User: A lone tyrosine sits in a loop between a helix and a strand at this site on the target, a RES domain-containing protein from Cyanophyceae. The binder is a helical minibinder of 73 residues.

Target: MAPQEPLEEPLAPHPEPPPDFGSRSLPVVESNSPWYRLNPARYSSALFFDRSGRGRFDGAELGYGILYVGADEYAAFIECFGRVHGARGVAESALQMRNLVRITSARPLLLADLTGSGLVKLGADSRIASGPYLMARKWAQAIWEHPSAVDGLRYHSRHDDTRICCGLFDRTRSLLREENLGNLVEQHPVLLAQMLAHYDYGLL

Starting binder: MTLDDYENDYEALKEVFEQAMSKGEKPVSALKLVLRLLKRVRREVKENFGSPAAKELVAKIEILMAKVREALQ

In silico complex, binder last:
Amino acid sequence: MAPQEPLEEPLAPHPEPPPDFGSRSLPVVESNSPWYRLNPARYSSALFFDRSGRGRFDGAELGYGILYVGADEYAAFIECFGRVHGARGVAESALQMRNLVRITSARPLLLADLTGSGLVKLGADSRIASGPYLMARKWAQAIWEHPSAVDGLRYHSRHDDTRICCGLFDRTRSLLREENLGNLVEQHPVLLAQMLAHYDYGLL
Amino acid sequence: MTLDDYENDYEALKEVFEQAMSKGEKPVSALKLVLRLLKRVRREVKENFGSPAAKELVAKIEILMAKVREALQ
Repeated sequence: MAPQEPLEEPLAPHPEPPPDFGSRSLPVVESNSPWYRLNPARYSSALFFDRSGRGRFDGAELGYGILYVGADEYAAFIECFGRVHGARGVAESALQMRNLVRITSARPLLLADLTGSGLVKLGADSRIASGPYLMARKWAQAIWEHPSAVDGLRYHSRHDDTRICCGLFDRTRSLLREENLGNLVEQHPVLLAQMLAHYDYGLL
Repeated sequence: MTLDDYENDYEALKEVFEQAMSKGEKPVSALKLVLRLLKRVRREVKENFGSPAAKELVAKIEILMAKVREALQ
């Protein structure tokens, strides 16, 4: 008897939010400030809840705005610069065009947990943070609409999955404050040196 | 900045140097950056402080700068 070939198992698409999602318990984690963003220096404020529809968790049909932040400065750094290929480094001019901004809130934020066991509890998997944007947006919309009215969502950086990122819904705007800490090159050069060493990046 | 802040910067740069030297490929960009920043810290400490603690910090910085220069050769 010839050995039976293994069944070819195509990758199943990431599931959609179930029809009864709003009646299910949402996995929630408490997140405390501060959070960090490398914000383009041309803008006077980092508290801009983008509605462009270009981000992974942006609201479908622009139902809400979302602000993307890192749970620490390293998360903010790698989200901005983790896509530089080939050169294994970051241009000094690119760093100078962004300011490190610290974001704080008047209270702890309650975030839908898209990490670890939170993924299982949602009926999702890690592709929500690393896979197609269309599916991620469907889940983000469902989370925003959920009766628990969470403040945002928490996920792993696809560039460094030891780092935590958050998407803060625009319903949090009145809770948030910002402090512009300046660019890494001129105002935080020692921190920049630590980050480059951490990721084995050169300064180009 | 206080002298303690410069002490902290020195320690951070020392750690960056040690991490760079512990890894595989020659870390020329990292070493050049460390050297540049050590020169800046040394200059600012010299310009703003004269205490025995400040002179001790300058001496430590100069030793580390020598090690970084040697690694760059």

How do they meet?

Advisor: Every structure and outcome here comes from computation, with nothing measured in an assay. On the binder's first helix, Asp9 and Leu13 rest against target Val190, Ala12 meets target Gln194, and Val16 touches target Ala193, Gln194 and Ala197. On its second helix, Ser29 hydrogen-bonds to the backbone of target Leu203, Leu33 meets target Ala193, and Leu37 meets target Pro189. This design is the reference until a mutant improves on it.

User: Would the mutant with tyrosine in place of Lys23 bind less well than the reference?

Advisor: No, it is predicted to bind about as well. Lys23, in a binder loop, has no steady target contact. Tyrosine hydrogen-bonds to the backbone of target Ala197 and lies against target Asp200, while binder Gln19 also reaches Ala197. These contacts bring no clear benefit, so the reference stands.

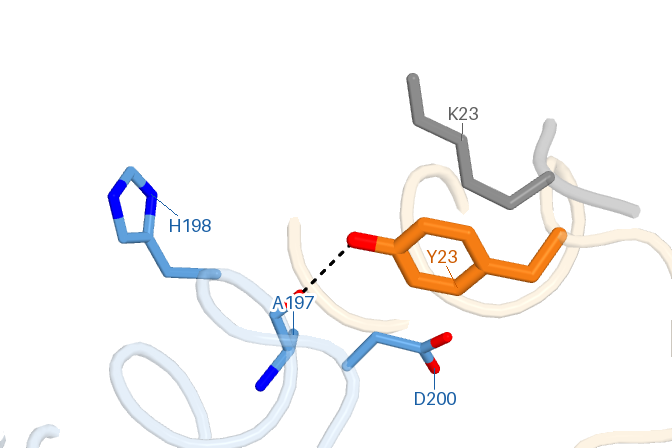
Tyrosine in place of Lys23 near target Ala197, His198 and Asp200, with the old side chain gray, the new one orange and target residues blue. These views use one predicted model apiece and draw its polar contacts as dashes; the text follows the consensus of the predictions, so the two can differ.

User: Is the binder improved by phenylalanine in place of Leu37?

Advisor: It appears not; predicted binding worsens. Leucine fits against target Pro189 from the second helix, whereas this mutant cannot be placed reliably. The rigid ring may be too bulky for that space.

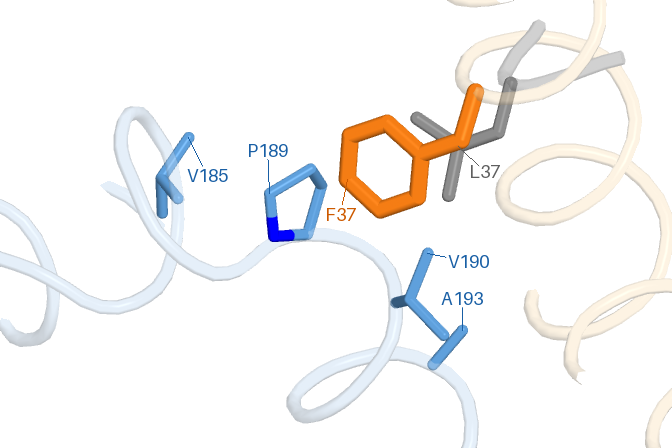
Phenylalanine in place of Leu37, with target Val185, Pro189, Val190 and Ala193.

User: Do glutamate in place of Lys23 and valine in place of Leu37 make the association less stable?

Advisor: No, computed stability is about the same. Glutamate, like lysine, makes no lasting contact, and valine still meets target Pro189, suggesting that a smaller aliphatic group suffices. Binder Ser29 and Leu33 gain packing against target Leu203, and Leu33 also reaches target Leu192. Neither change is kept.

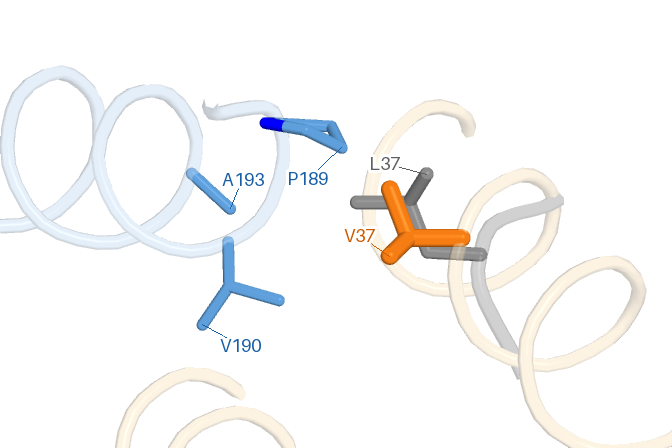
Valine in place of Leu37, with target Pro189, Val190 and Ala193.

User: Would isoleucine in place of Val58 weaken binding?

Advisor: No, modelled binding stays about level. Neither side chain engages the target from this third-helix position. Binder Val16 loses contact with target Ala193 at no evident cost, and the reference is unchanged.

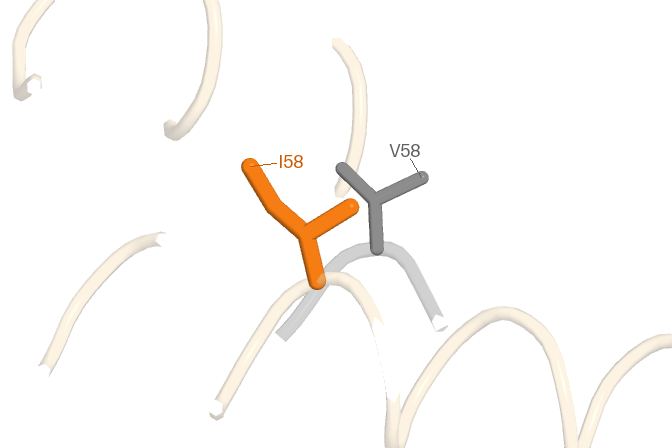
Isoleucine in place of Val58, with no target residue close enough to draw.

User: Does tryptophan in place of Ser29 improve the binder?

Advisor: It appears not; the prediction hardly moves. Serine's hydrogen bond to the backbone of target Leu203 gives way to ring packing against target Leu196, Tyr201 and Gly202. The gain may simply offset the loss, and serine stays.

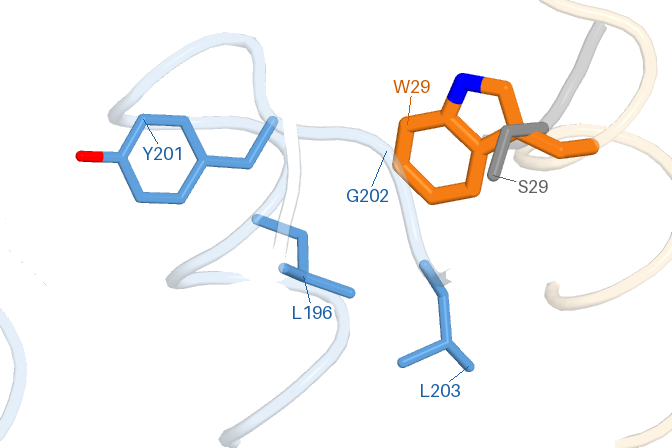
Tryptophan in place of Ser29, with target Leu196, Tyr201, Gly202 and Leu203.

User: Is the association less stable with tyrosine in place of Ser29 and valine in place of Leu33?

Advisor: Yes, it is predicted to be less stable. These second-helix positions originally meet target Leu203 and Ala193, respectively, but the mutant's contacts are uncertain. Since position 29 tolerates tryptophan, the shorter valine is a plausible cause, though the pair does not isolate it.

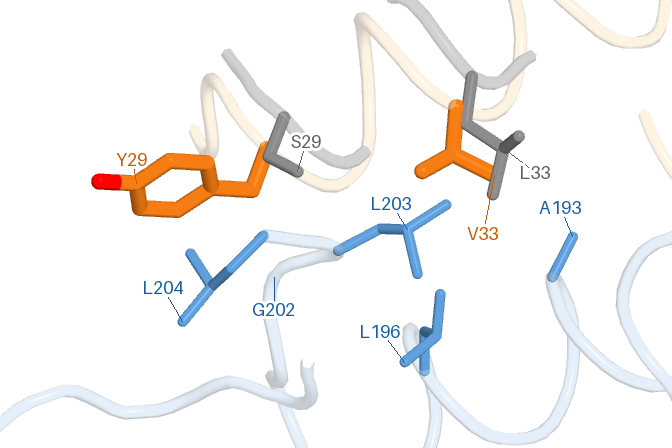
Tyrosine in place of Ser29 and valine in place of Leu33, with target Ala193, Leu196, Gly202, Leu203 and Leu204.

User: Would the mutant with lysine in place of Leu13 and glutamine in place of Leu37 bind less well?

Advisor: Yes, far less well in the prediction. The leucines cover target Val190 and Pro189, and without them no dependable arrangement emerges. Charged and polar groups probably suit this nonpolar patch poorly, but each change's share is unknown.

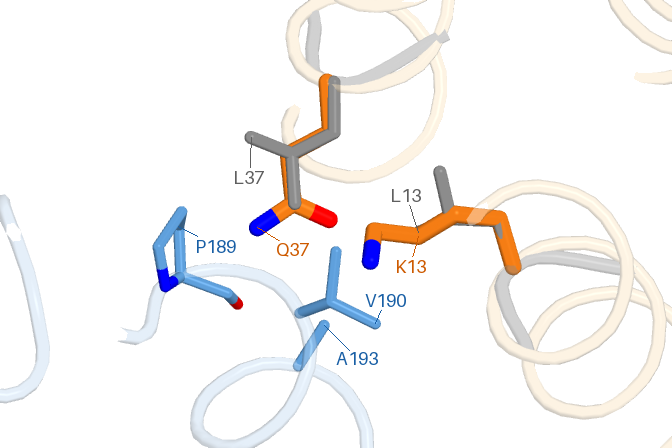
Lysine in place of Leu13 and glutamine in place of Leu37, laid onto the reference's pose beside target Pro189, Val190 and Ala193.

User: Is the binder improved by tyrosine in place of Leu37?

Advisor: It appears not; computed binding worsens. Leucine's contact with target Pro189 gives way to an uncertain placement. Taken with phenylalanine and valine, this suggests room for a modest aliphatic side chain but little for a ring.

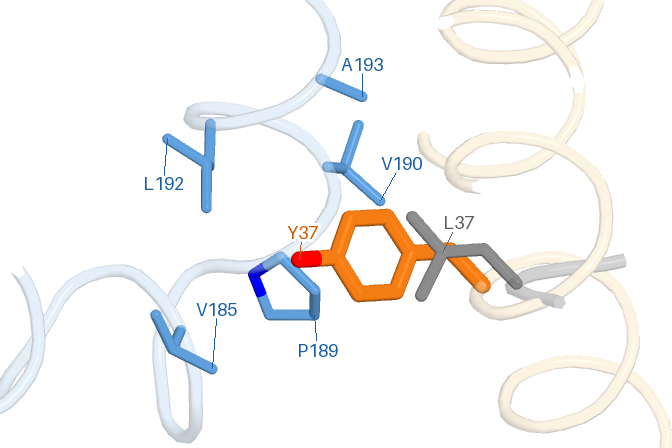
Tyrosine in place of Leu37, with target Val185, Pro189, Val190, Leu192 and Ala193.

User: Does proline in place of Gly24 destabilize the association?

Advisor: No, expected stability is much the same. Neither residue holds a target contact, and the binder loop seems to tolerate the stiffer backbone, although binder Val16 slips off target Ala193. Glycine stays.

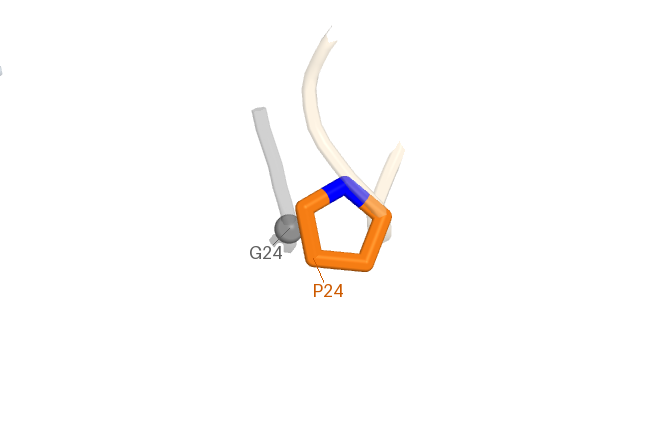
Proline in place of Gly24, with no target residue near enough to show.

User: Would arginine in place of Asp4 and glutamate in place of Ala12 weaken binding?

Advisor: Yes, predicted binding is weaker. On the reference's first helix, Asp4 has no steady partner on the target, while Ala12 sits against target Gln194. The mutant's position is unresolved. Glutamate might crowd that close approach, but arginine could also contribute.

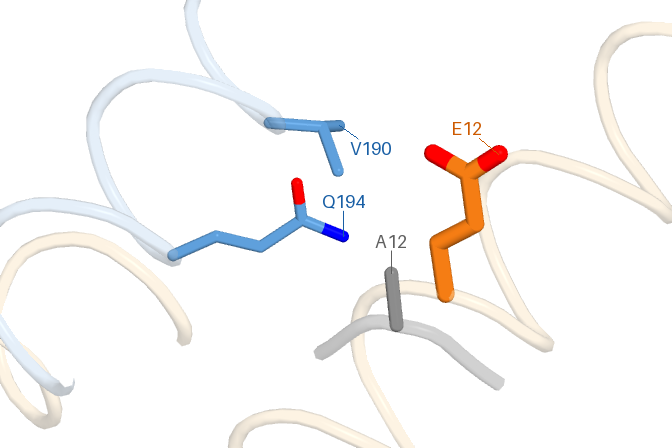
Glutamate in place of Ala12, with target Val190 and Gln194.

User: Is the binder improved by tyrosine in place of Leu13 and tryptophan in place of Arg36?

Advisor: It appears not; modelled binding worsens greatly. In the reference, Leu13 meets target Val190, and Arg36 on the second helix only grazes target Leu203. The mutant has no trustworthy placement, and either large ring could be disrupting the fit.

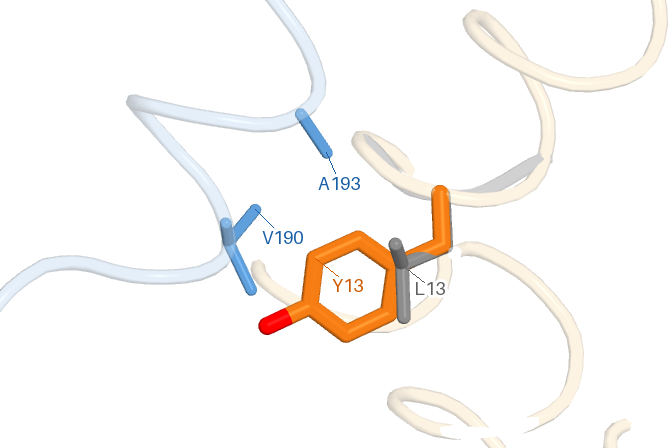
Tyrosine in place of Leu13, overlaid on the reference's pose beside target Val190 and Ala193.

User: Does isoleucine in place of Leu33 make the association less stable?

Advisor: Yes, computed stability falls. Leucine rests on target Ala193, while isoleucine's contacts cannot be assigned with confidence. The two are the same size, so shape probably matters: isoleucine, like valine, branches next to the backbone, which may fit poorly in this helix.

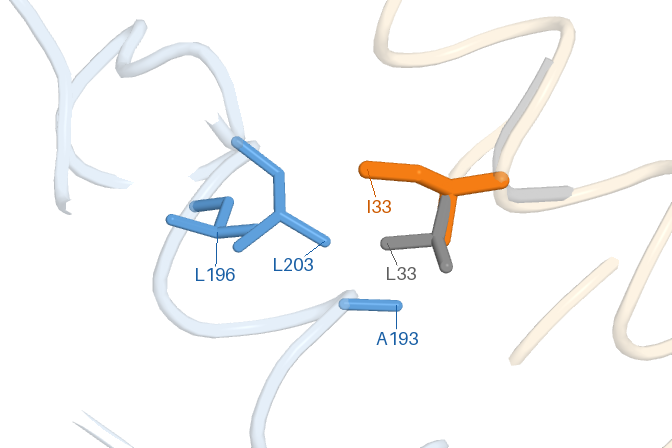
Isoleucine in place of Leu33, with target Ala193, Leu196 and Leu203.

User: Would the mutant with asparagine in place of Pro27 and phenylalanine in place of Leu33 bind less well?

Advisor: No, it is predicted to bind better. Pro27, in a binder loop, has no steady target contact, whereas asparagine hydrogen-bonds to the backbone of target Tyr201. Phenylalanine keeps the contact with target Ala193 and adds target Leu192, Leu196 and Leu203, a hydrophobic patch that plausibly suits a broad ring. Either change or both may be responsible, and both enter the new reference.

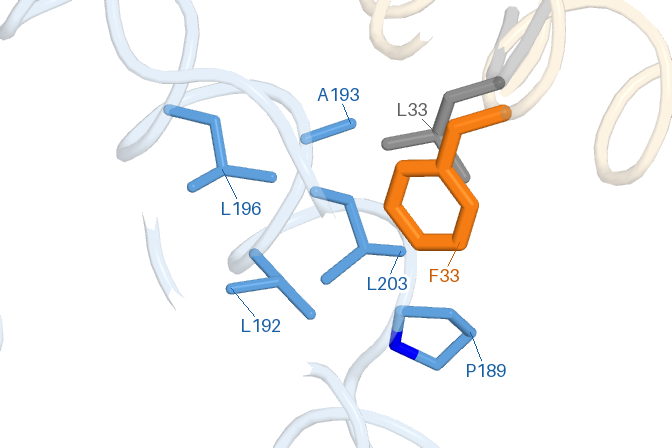
Phenylalanine in place of Leu33, with target Pro189, Leu192, Ala193, Leu196 and Leu203.

User: Is this reference improved by tyrosine in place of Leu13 alone?

Advisor: It appears not; predicted binding is far worse. Leu13 now only brushes target Ala193, so its direct contact does not explain so large a loss, and the mutant has no reliable pose. Tyrosine may crowd the interface or disturb packing between the binder's helices. Leucine stays.

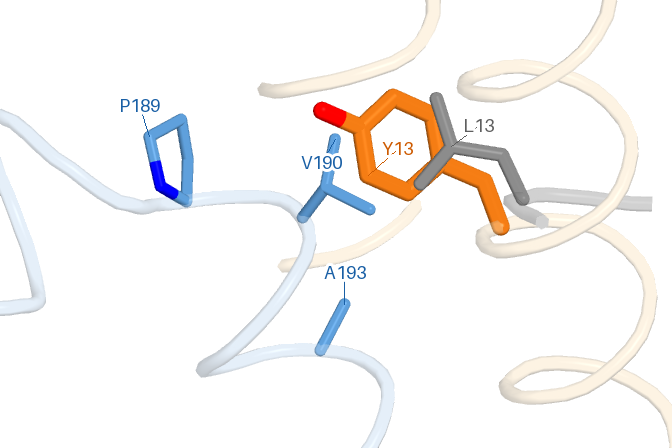
Tyrosine in place of Leu13, with target Pro189, Val190 and Ala193.

User: Does leucine in place of Ala20 make the association less stable?

Advisor: No, the modelled association becomes far more stable. Ala20, on the first helix, has no persistent target contact, but leucine reaches target Ala197. Meanwhile binder Val16 loses Ala197, and binder Phe33 loses target Leu196. The longer side chain may fill a gap over the small alanine, though contacts alone do not explain the size of the gain. This mutant becomes the reference.

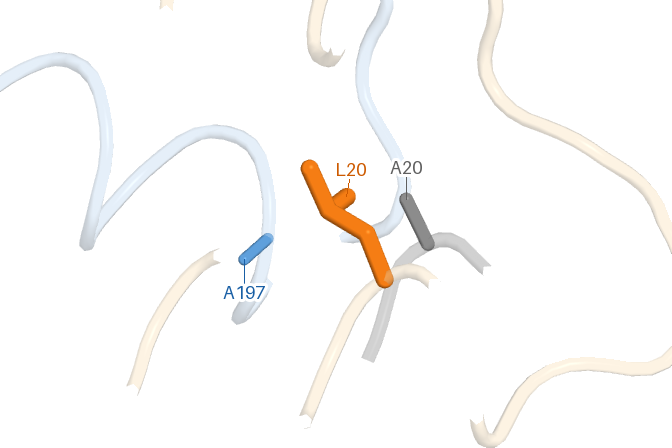
Leucine in place of Ala20, with target Ala197.

User: Would tyrosine in place of Lys23 weaken binding in this reference?

Advisor: No, binding is expected to improve. Here Lys23 hydrogen-bonds to the backbone of target Ala197 and forms a salt bridge with target Asp200. Tyrosine keeps the hydrogen bond and trades the bridge for packing against Asp200. Binder Val16 regains target Ala197, and binder Asn27 adds a hydrogen bond to target Asp200. Since this change is neutral in the starting design, its value seems to depend on the changes kept since. It is carried forward.

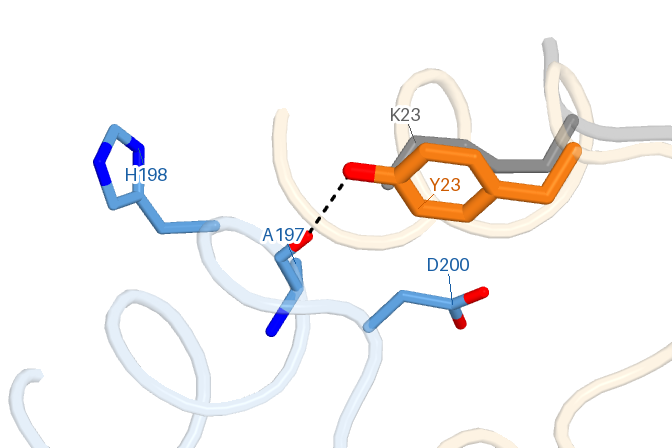
Tyrosine in place of Lys23, with target Ala197, His198 and Asp200.

User: Which design is best overall?

Advisor: The one combining Leu20, Tyr23, Asn27 and Phe33. It has a confidently modelled interface and is predicted to bind far better than the start.

Its sequence: MTLDDYENDYEALKEVFEQLMSYGEKNVSALKFVLRLLKRVRREVKENFGSPAAKELVAKIEILMAKVREALQ

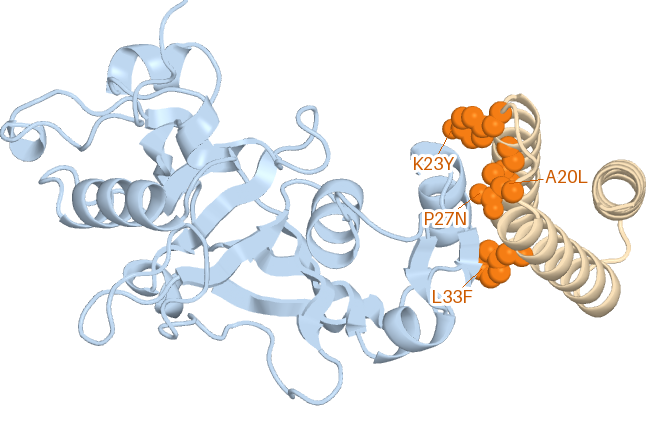
The whole final complex, with the target pale blue, the binder pale orange and side chains that differ from the start as orange spheres.

User: What does this target want from a binder?

Advisor: The predictions favor nonpolar cover along the target helix from Pro189 to Ala197. The binder supplies leucine at 20 over target Ala197, valine at 16 beside it, and a modest aliphatic residue at 37 against target Pro189. Phenylalanine at 33, over target Ala193 and the nearby leucines, is favored jointly with asparagine at 27, which hydrogen-bonds to target Asp200 and the backbone of Tyr201. In that setting, tyrosine is preferred to lysine at 23. Binder Ser29 hydrogen-bonds to the backbone of target Leu203, and binder Arg36 forms a salt bridge with target Glu92, though neither is shown to be essential.

The predictions also favor keeping leucine at binder position 13 and avoiding tyrosine there, aromatic rings at 37 and isoleucine at 33. Glutamate at 12, lysine at 13, valine at 33 and glutamine at 37 deserve caution too, although each appears only alongside another change.